Side-chain substitutions in a minibinder against RecX

The binder covers a mostly helical surface of the regulatory protein RecX from Nocardioides, where a patch of nonpolar side chains is bordered by charged residues and short loops. All structures and outcomes here are computed, so even a believable effect on binding is a prediction and has not been measured.

Target sequence: MPAADFKHADLSTLDAVRDTSDVFKVTPSAVVTRARRLNILGKQEADRYLEELRIAYERGGNPPRRAAKGLKALRKYNGVECSRRMLALYDAQGVSRGDFCRVMFSNKFRGAQSINDYRALVA

Starting binder, 67 residues: PSADQIFQMMYDRIVEMLDNIESKEDILRIKSAVEAAAAFVKREGNMSKDSLTKLRMLKSLVEQLMQ

Modelled complex:
């Protein structure tokens, strides 16, 4: 798409960034990076969007409220005591983050933030 | 049922045992159940990555419990 069309895109919220990414058929992070390069977004705003996108990826693309519901269902399926023991194993570096997320989350959540959220739920 | 489904049943049983540990004898029963699951996996030879990862984590957990 021509730069003139992109320059007029609404980038005022992360949702608007995602809508723009759909229009231009690129990733949301590519939209943010291009907008920064073209000086449509400032550095701080671009960095904030990129951080929010990274956190959403770690939560499987879920908003925090939906992610919490998903983690509560996984707690019920996994069992609280098994979850506590597997977390203790993870915290002692006895298993990798990738292995933990595969076994405990079926890879529906990936990353340290989801594990921290899960730890709080089973504490 | 497939080999992965049979393993999943073993895994679910072991998870239930972990929730009901009351004595050292229960830990030994869990260790034996994990060893049986490992023997099953070795005999089948064609287990999914998910099943193999679960078995590896169960083995590590048993090692920690036996400390």

The binder's first helix lies beside target Glu81 and Cys82. Its third helix crosses target Met86, Leu89, Val95, Phe100 and Val103, with Arg85, Asp99 and Arg102 alongside. Each candidate is compared with the parent sequence, initially the starting binder, and its substitutions are carried forward only if it ranks higher.

1. How would aspartate 50 to tryptophan change the interaction with the target? It is predicted to weaken it. Asp50, in the binder's third helix, forms a salt bridge with target Arg102. Tryptophan replaces the negative charge with a bulky neutral ring, so losing that pairing is a likely cause, although the candidate cannot be placed reliably on the target.

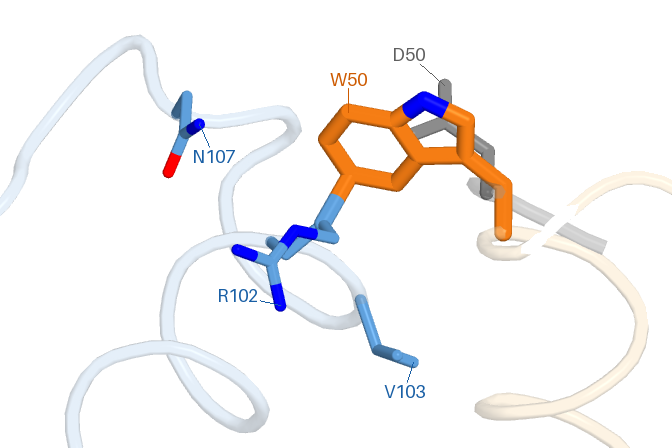
Aspartate 50 to tryptophan, with the old side chain gray, the new one orange, and target Arg102, Val103 and Asn107 blue. The close-ups each come from a single predicted structure, whose polar contacts are dashed; the discussion ignores those that don't recur across predictions.

2. What binding outcome follows from tyrosine 11 to valine together with aspartate 19 to lysine? Predicted binding is greatly impaired. In the binder's first helix, Tyr11 only grazes target Met86 and Val103, while Asp19 hydrogen-bonds to the backbone of target Glu81 and Cys82. Lysine's side chain cannot accept such bonds, and valine has less reach than tyrosine. With no dependable model of the complex, either substitution or both could be responsible.

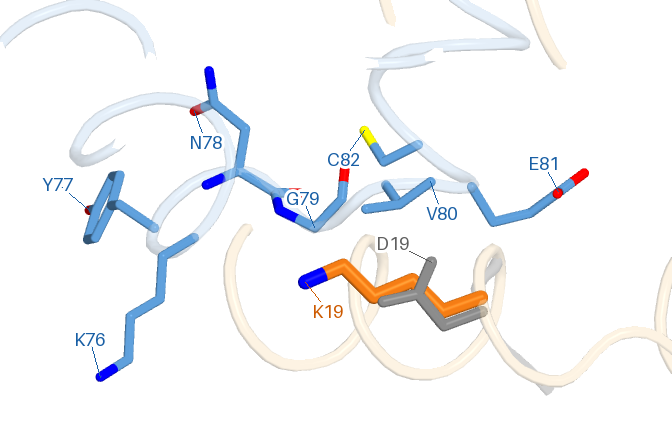
Aspartate 19 to lysine, laid onto the parent's pose near target Gly79, Val80, Glu81 and Cys82.

3. Can the leucine 61 to threonine candidate out-bind the parent sequence? No, it is predicted to fall far short. Leu61, in the third helix, rests against target Arg85 and Met86. The new contacts are uncertain, but the shorter, more polar threonine probably covers the methionine and the arginine's hydrocarbon stem poorly.

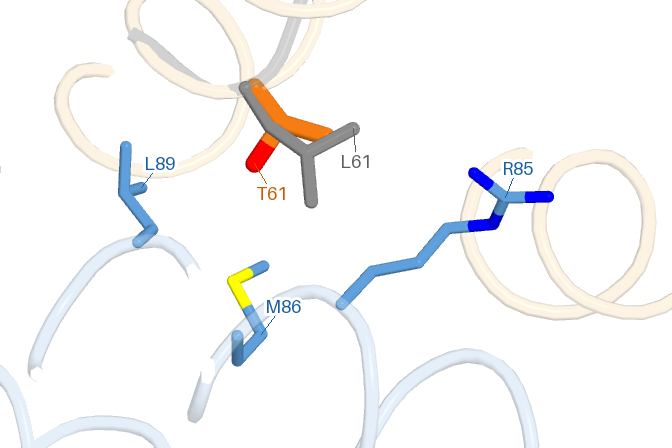
Leucine 61 to threonine, laid onto the parent's pose beside target Arg85, Met86 and Leu89.

4. In what direction, if any, would aspartate 12 to glutamate with isoleucine 21 to valine move binding? It is expected to stay roughly put. Asp12 of the first helix hardly reaches target Tyr77, whereas the longer glutamate hydrogen-bonds to it. In a binder loop, Ile21 brushes target Arg85, and valine makes no lasting contact. The changes may offset each other or may both matter little, and neither is kept.

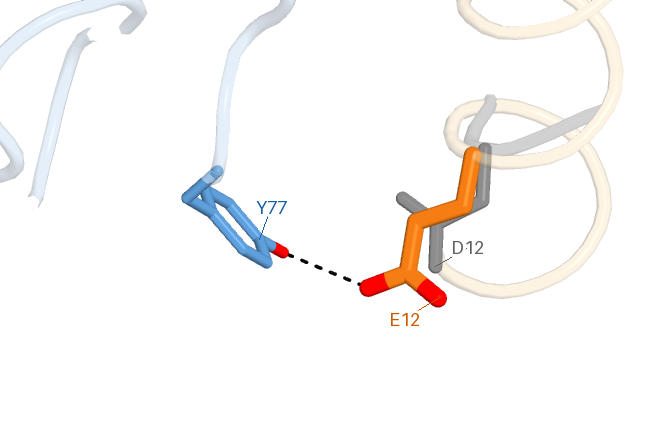
Aspartate 12 to glutamate, with target Tyr77.

5. What is the verdict on valine 41 to alanine? Neutral, with predicted binding essentially unchanged. Position 41 lies in the binder's second helix, and neither side chain keeps in contact with the target, which probably explains the tolerance. The parent sequence retains valine.

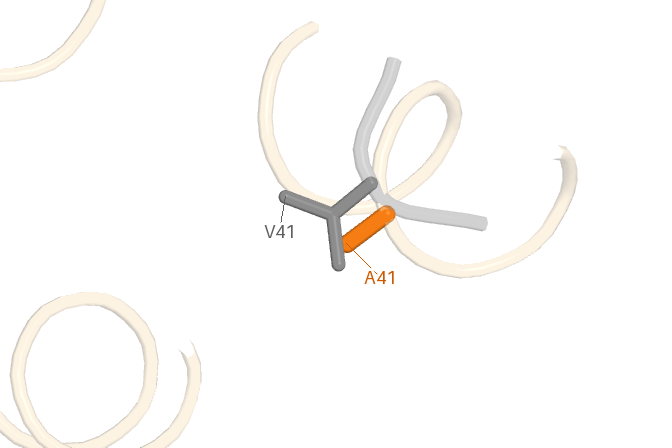
Valine 41 to alanine, with no target residue near enough to draw.

6. Does aspartate 50 to glutamate bring about stronger binding than that of the parent sequence? No, modelled binding weakens. Glutamate preserves the charge that pairs Asp50 with target Arg102, yet no clear bound arrangement emerges. Since tryptophan also loses ground here, the position seems to need aspartate's short reach as well as its charge.

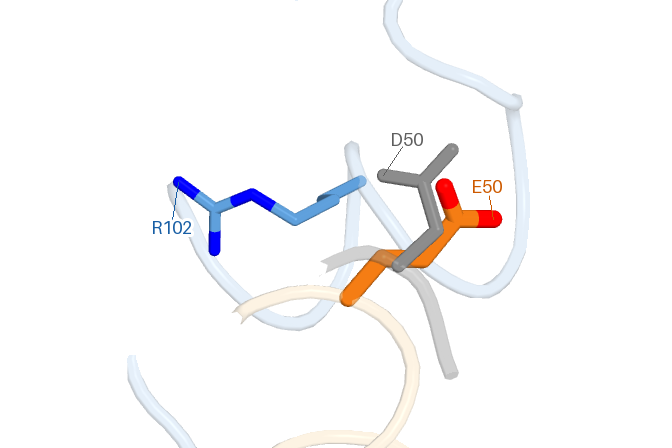
Aspartate 50 to glutamate, beside target Arg102.

7. How would arginine 56 to valine affect the interaction? It would weaken it sharply, according to the prediction. Arg56, in the third helix, makes a salt bridge with target Asp99. The candidate's placement is unresolved, but valine cannot supply that charge and is also less suited to a helix, so both effects may contribute.

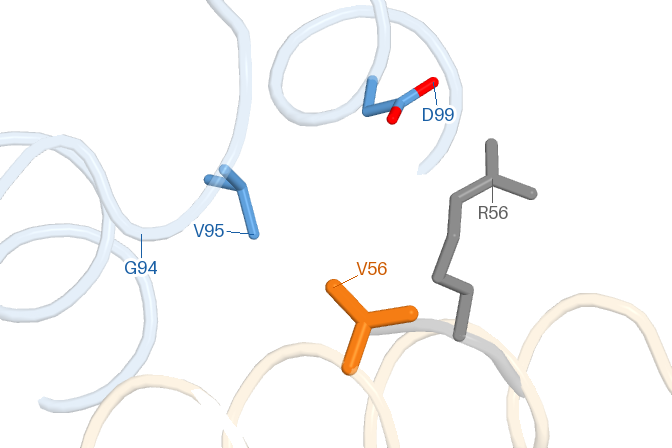
Arginine 56 to valine, near target Gly94, Val95 and Asp99.

8. How does binding fare with lysine 49 to aspartate plus lysine 54 to phenylalanine? It is predicted to be impaired. On the third helix, Lys49 lies against target Arg102 despite their like charges, and Lys54 touches target Val103. An acid near arginine and a ring near valine look complementary, but the candidate yields no trustworthy complex. The contacts do not explain the loss, and the two substitutions are not tested separately.

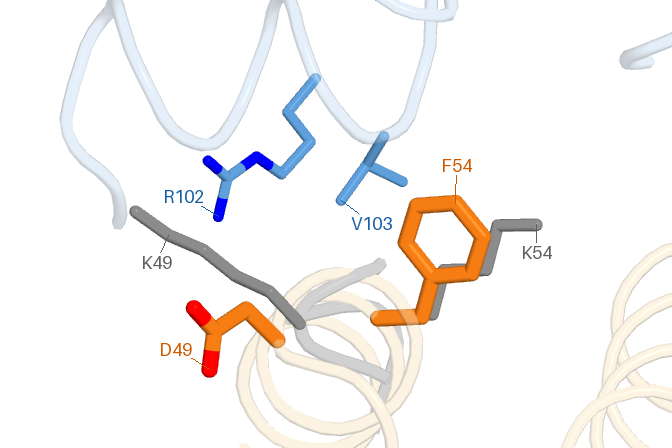
Lysine 49 to aspartate and lysine 54 to phenylalanine, with target Arg102 and Val103.

9. Can tyrosine 11 to phenylalanine give tighter binding than the parent sequence? No, the computed binding falls short. Only a hydroxyl is removed, from a binder residue in marginal contact with target Met86 and Val103. The hydroxyl may help in some indirect way, but these faint contacts do not account for the result, and those of phenylalanine cannot be established.

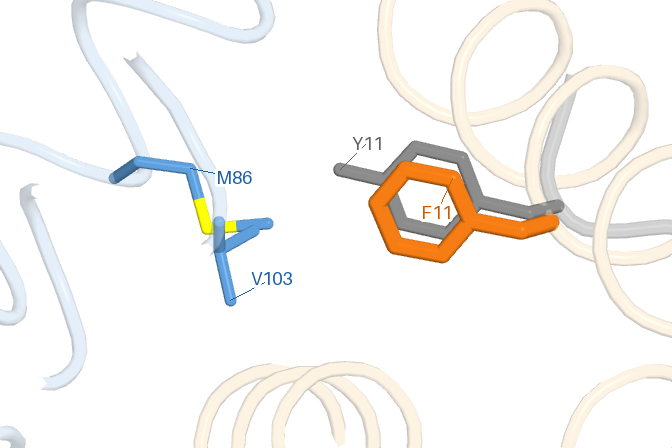
Tyrosine 11 to phenylalanine, near target Met86 and Val103.

10. Which way, if at all, would methionine 57 to isoleucine move binding? Steeply downward, as modelled. Met57 extends from the third helix to nestle among target Met86, Val95, Asp99, Phe100 and Val103. Isoleucine is also nonpolar, but it branches near the backbone and probably cannot reach as far into this pocket. No reliable structure is available to confirm that.

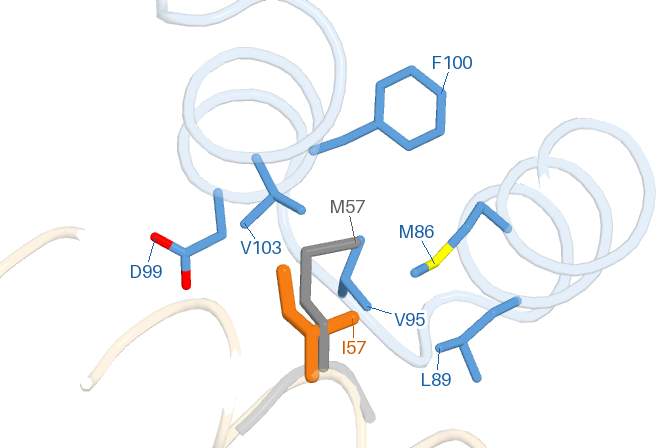
Methionine 57 to isoleucine, among target Met86, Val95, Asp99, Phe100 and Val103.

11. What is the verdict on methionine 57 to phenylalanine? Unfavorable, with much weaker predicted binding and no settled placement on the target. A rigid ring replaces the flexible chain that lies against target Met86, Phe100 and their neighbors. Taken with isoleucine, this suggests that the pocket needs methionine's slender shape, and that nonpolar character alone is insufficient.

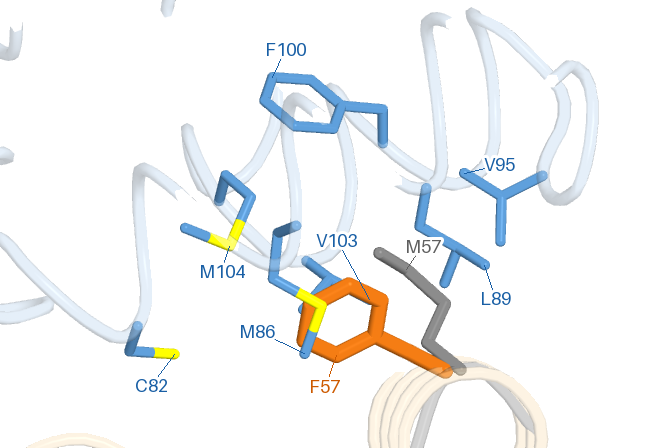
Methionine 57 to phenylalanine, laid onto the parent's pose among target Met86, Val95, Phe100 and Val103.

12. Does aspartate 12 to asparagine produce stronger binding? No, predicted binding about matches that of the parent sequence, which stays in place. The slight contact with target Tyr77 fades, while elsewhere binder Leu65 settles against target Arg85. Together with candidate 4, this suggests that position 12 tolerates modest changes in charge or length.

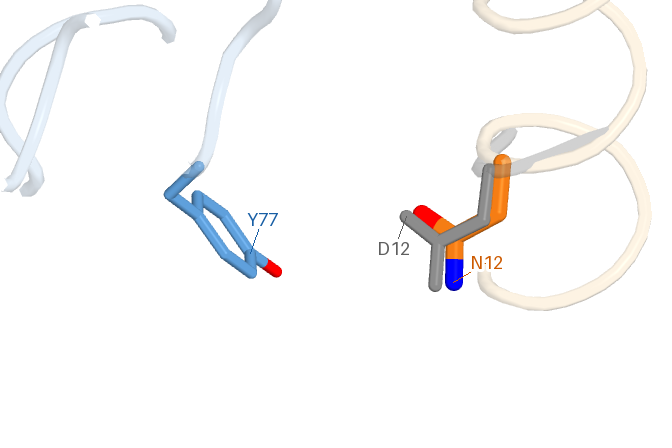
Aspartate 12 to asparagine, with target Tyr77.

13. How would serine 60 to leucine change the interaction? It is predicted to strengthen it greatly. Both side chains meet target Leu89 from the third helix, but leucine offers a larger nonpolar surface that plausibly suits this partner better. Elsewhere, binder Leu18 gains contact with target Cys82 and binder Leu65 with target Arg85, while binder Asp19 loses its hydrogen bond to the Cys82 backbone. This candidate becomes the parent sequence.

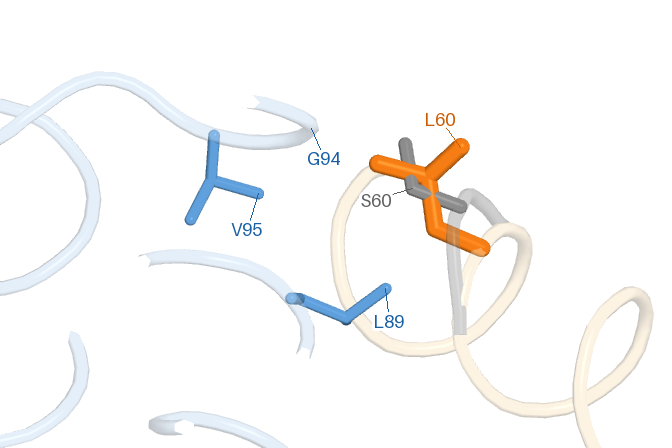
Serine 60 to leucine, beside target Leu89, Gly94 and Val95.

14. What is the binding outcome of threonine 53 to tryptophan? Computed binding is severely impaired relative to the Leu60 parent sequence. Thr53, in the third helix, fits against target Asp99, Arg102 and Val103. Tryptophan is probably too large for that space and may hold the helix away, though its own contacts cannot be assigned with confidence.

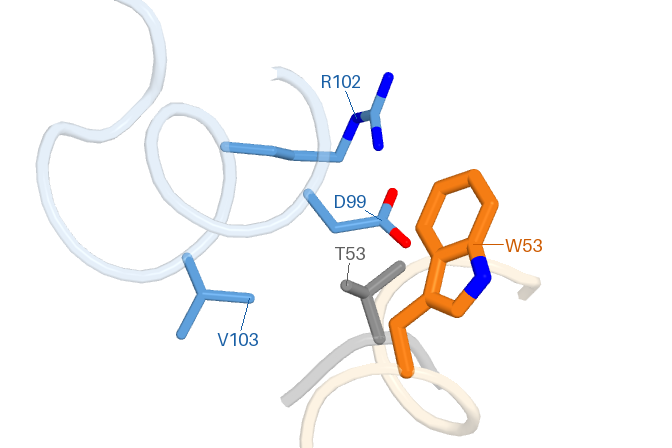
Threonine 53 to tryptophan, with target Asp99, Arg102 and Val103.

15. Can a candidate combining glutamine 8 to serine and leucine 18 to valine out-bind the parent sequence? Yes, it is predicted to. In the first helix, Ser8 gives up the hydrogen bond that Gln8 makes to target Tyr77, while Val18 keeps leucine's contact with target Cys82 and adds Glu81. Binder Tyr11 now rests on target Val103 and binder Asp19 on target Gly79 and Glu81, although binder Leu61 parts from target Leu89. Smaller side chains may let the helix sit closer, but neither substitution can be credited alone. Both enter the parent sequence.

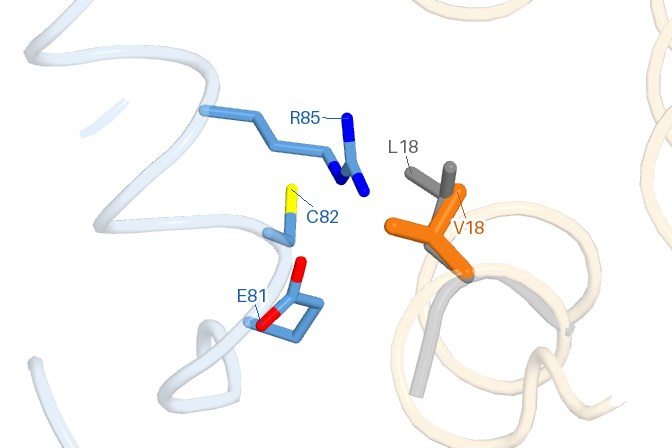
Leucine 18 to valine, near target Glu81, Cys82 and Arg85.

16. In what direction, if any, would aspartate 19 to asparagine move binding? Upward, by prediction. In the current parent sequence, Asp19 hydrogen-bonds to the backbone of target Val80, Glu81 and Cys82 and lies against Gly79 and Glu81. Asn19 bonds to the backbone of Asn78, Glu81 and Cys82 and still touches Gly79, while binder Val18 loses contact with Glu81. Unlike the lysine of candidate 2, the amide can both accept and donate hydrogen bonds, and it also removes a negative charge near Glu81. Either feature may explain the gain, and the substitution is kept.

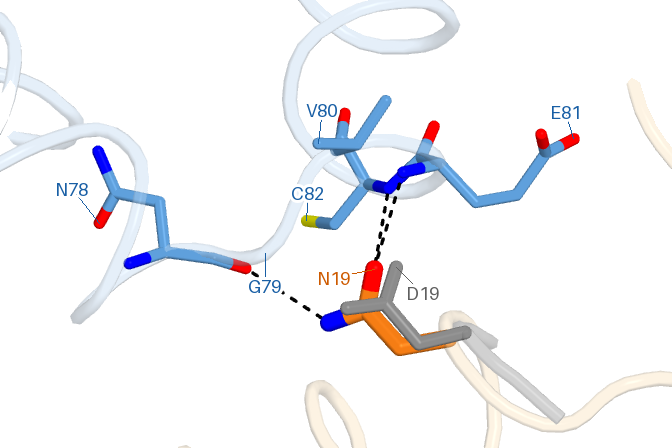
Aspartate 19 to asparagine, with target Asn78, Gly79, Val80, Glu81 and Cys82.

The best design overall is candidate 16, which carries Ser8, Val18, Asn19 and Leu60. It ranks far above the starting binder, and its interface is modelled with confidence.

Final sequence: PSADQIFSMMYDRIVEMVNNIESKEDILRIKSAVEAAAAFVKREGNMSKDSLTKLRMLKLLVEQLMQ

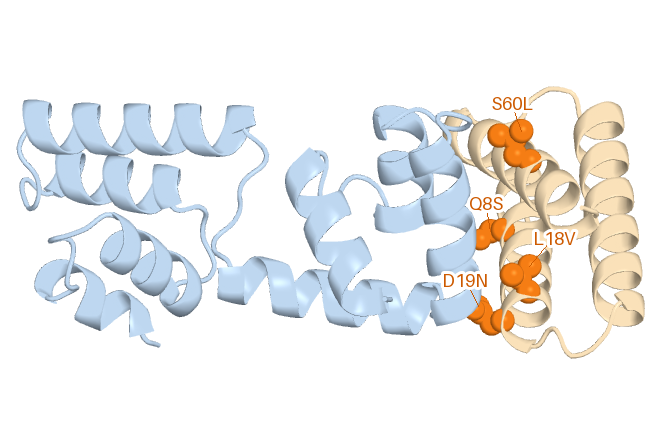
The whole final complex, with the target pale blue, the binder pale orange and the side chains that differ from the start as orange spheres.

Against this target, the predictions favor a third helix with closely fitted nonpolar side chains: flexible Met57 in the pocket around target Met86 and Phe100, Leu60 against target Leu89, and Leu61 along target Arg85. Beside them, they favor compact Thr53 and salt bridges from binder Asp50 to target Arg102 and from binder Arg56 to target Asp99. On the first helix, they favor a neutral amide at position 19 facing the target backbone, tyrosine at 11, and Ser8 with Val18 as a pair. Binder positions 12 and 41 appear tolerant of the substitutions tried.

The predictions argue against great bulk at binder position 53, a branched or aromatic replacement at 57, a small polar residue at 61, and the combination of Asp49 with Phe54. They also disfavor disturbing either salt bridge, even by lengthening Asp50 while keeping its charge.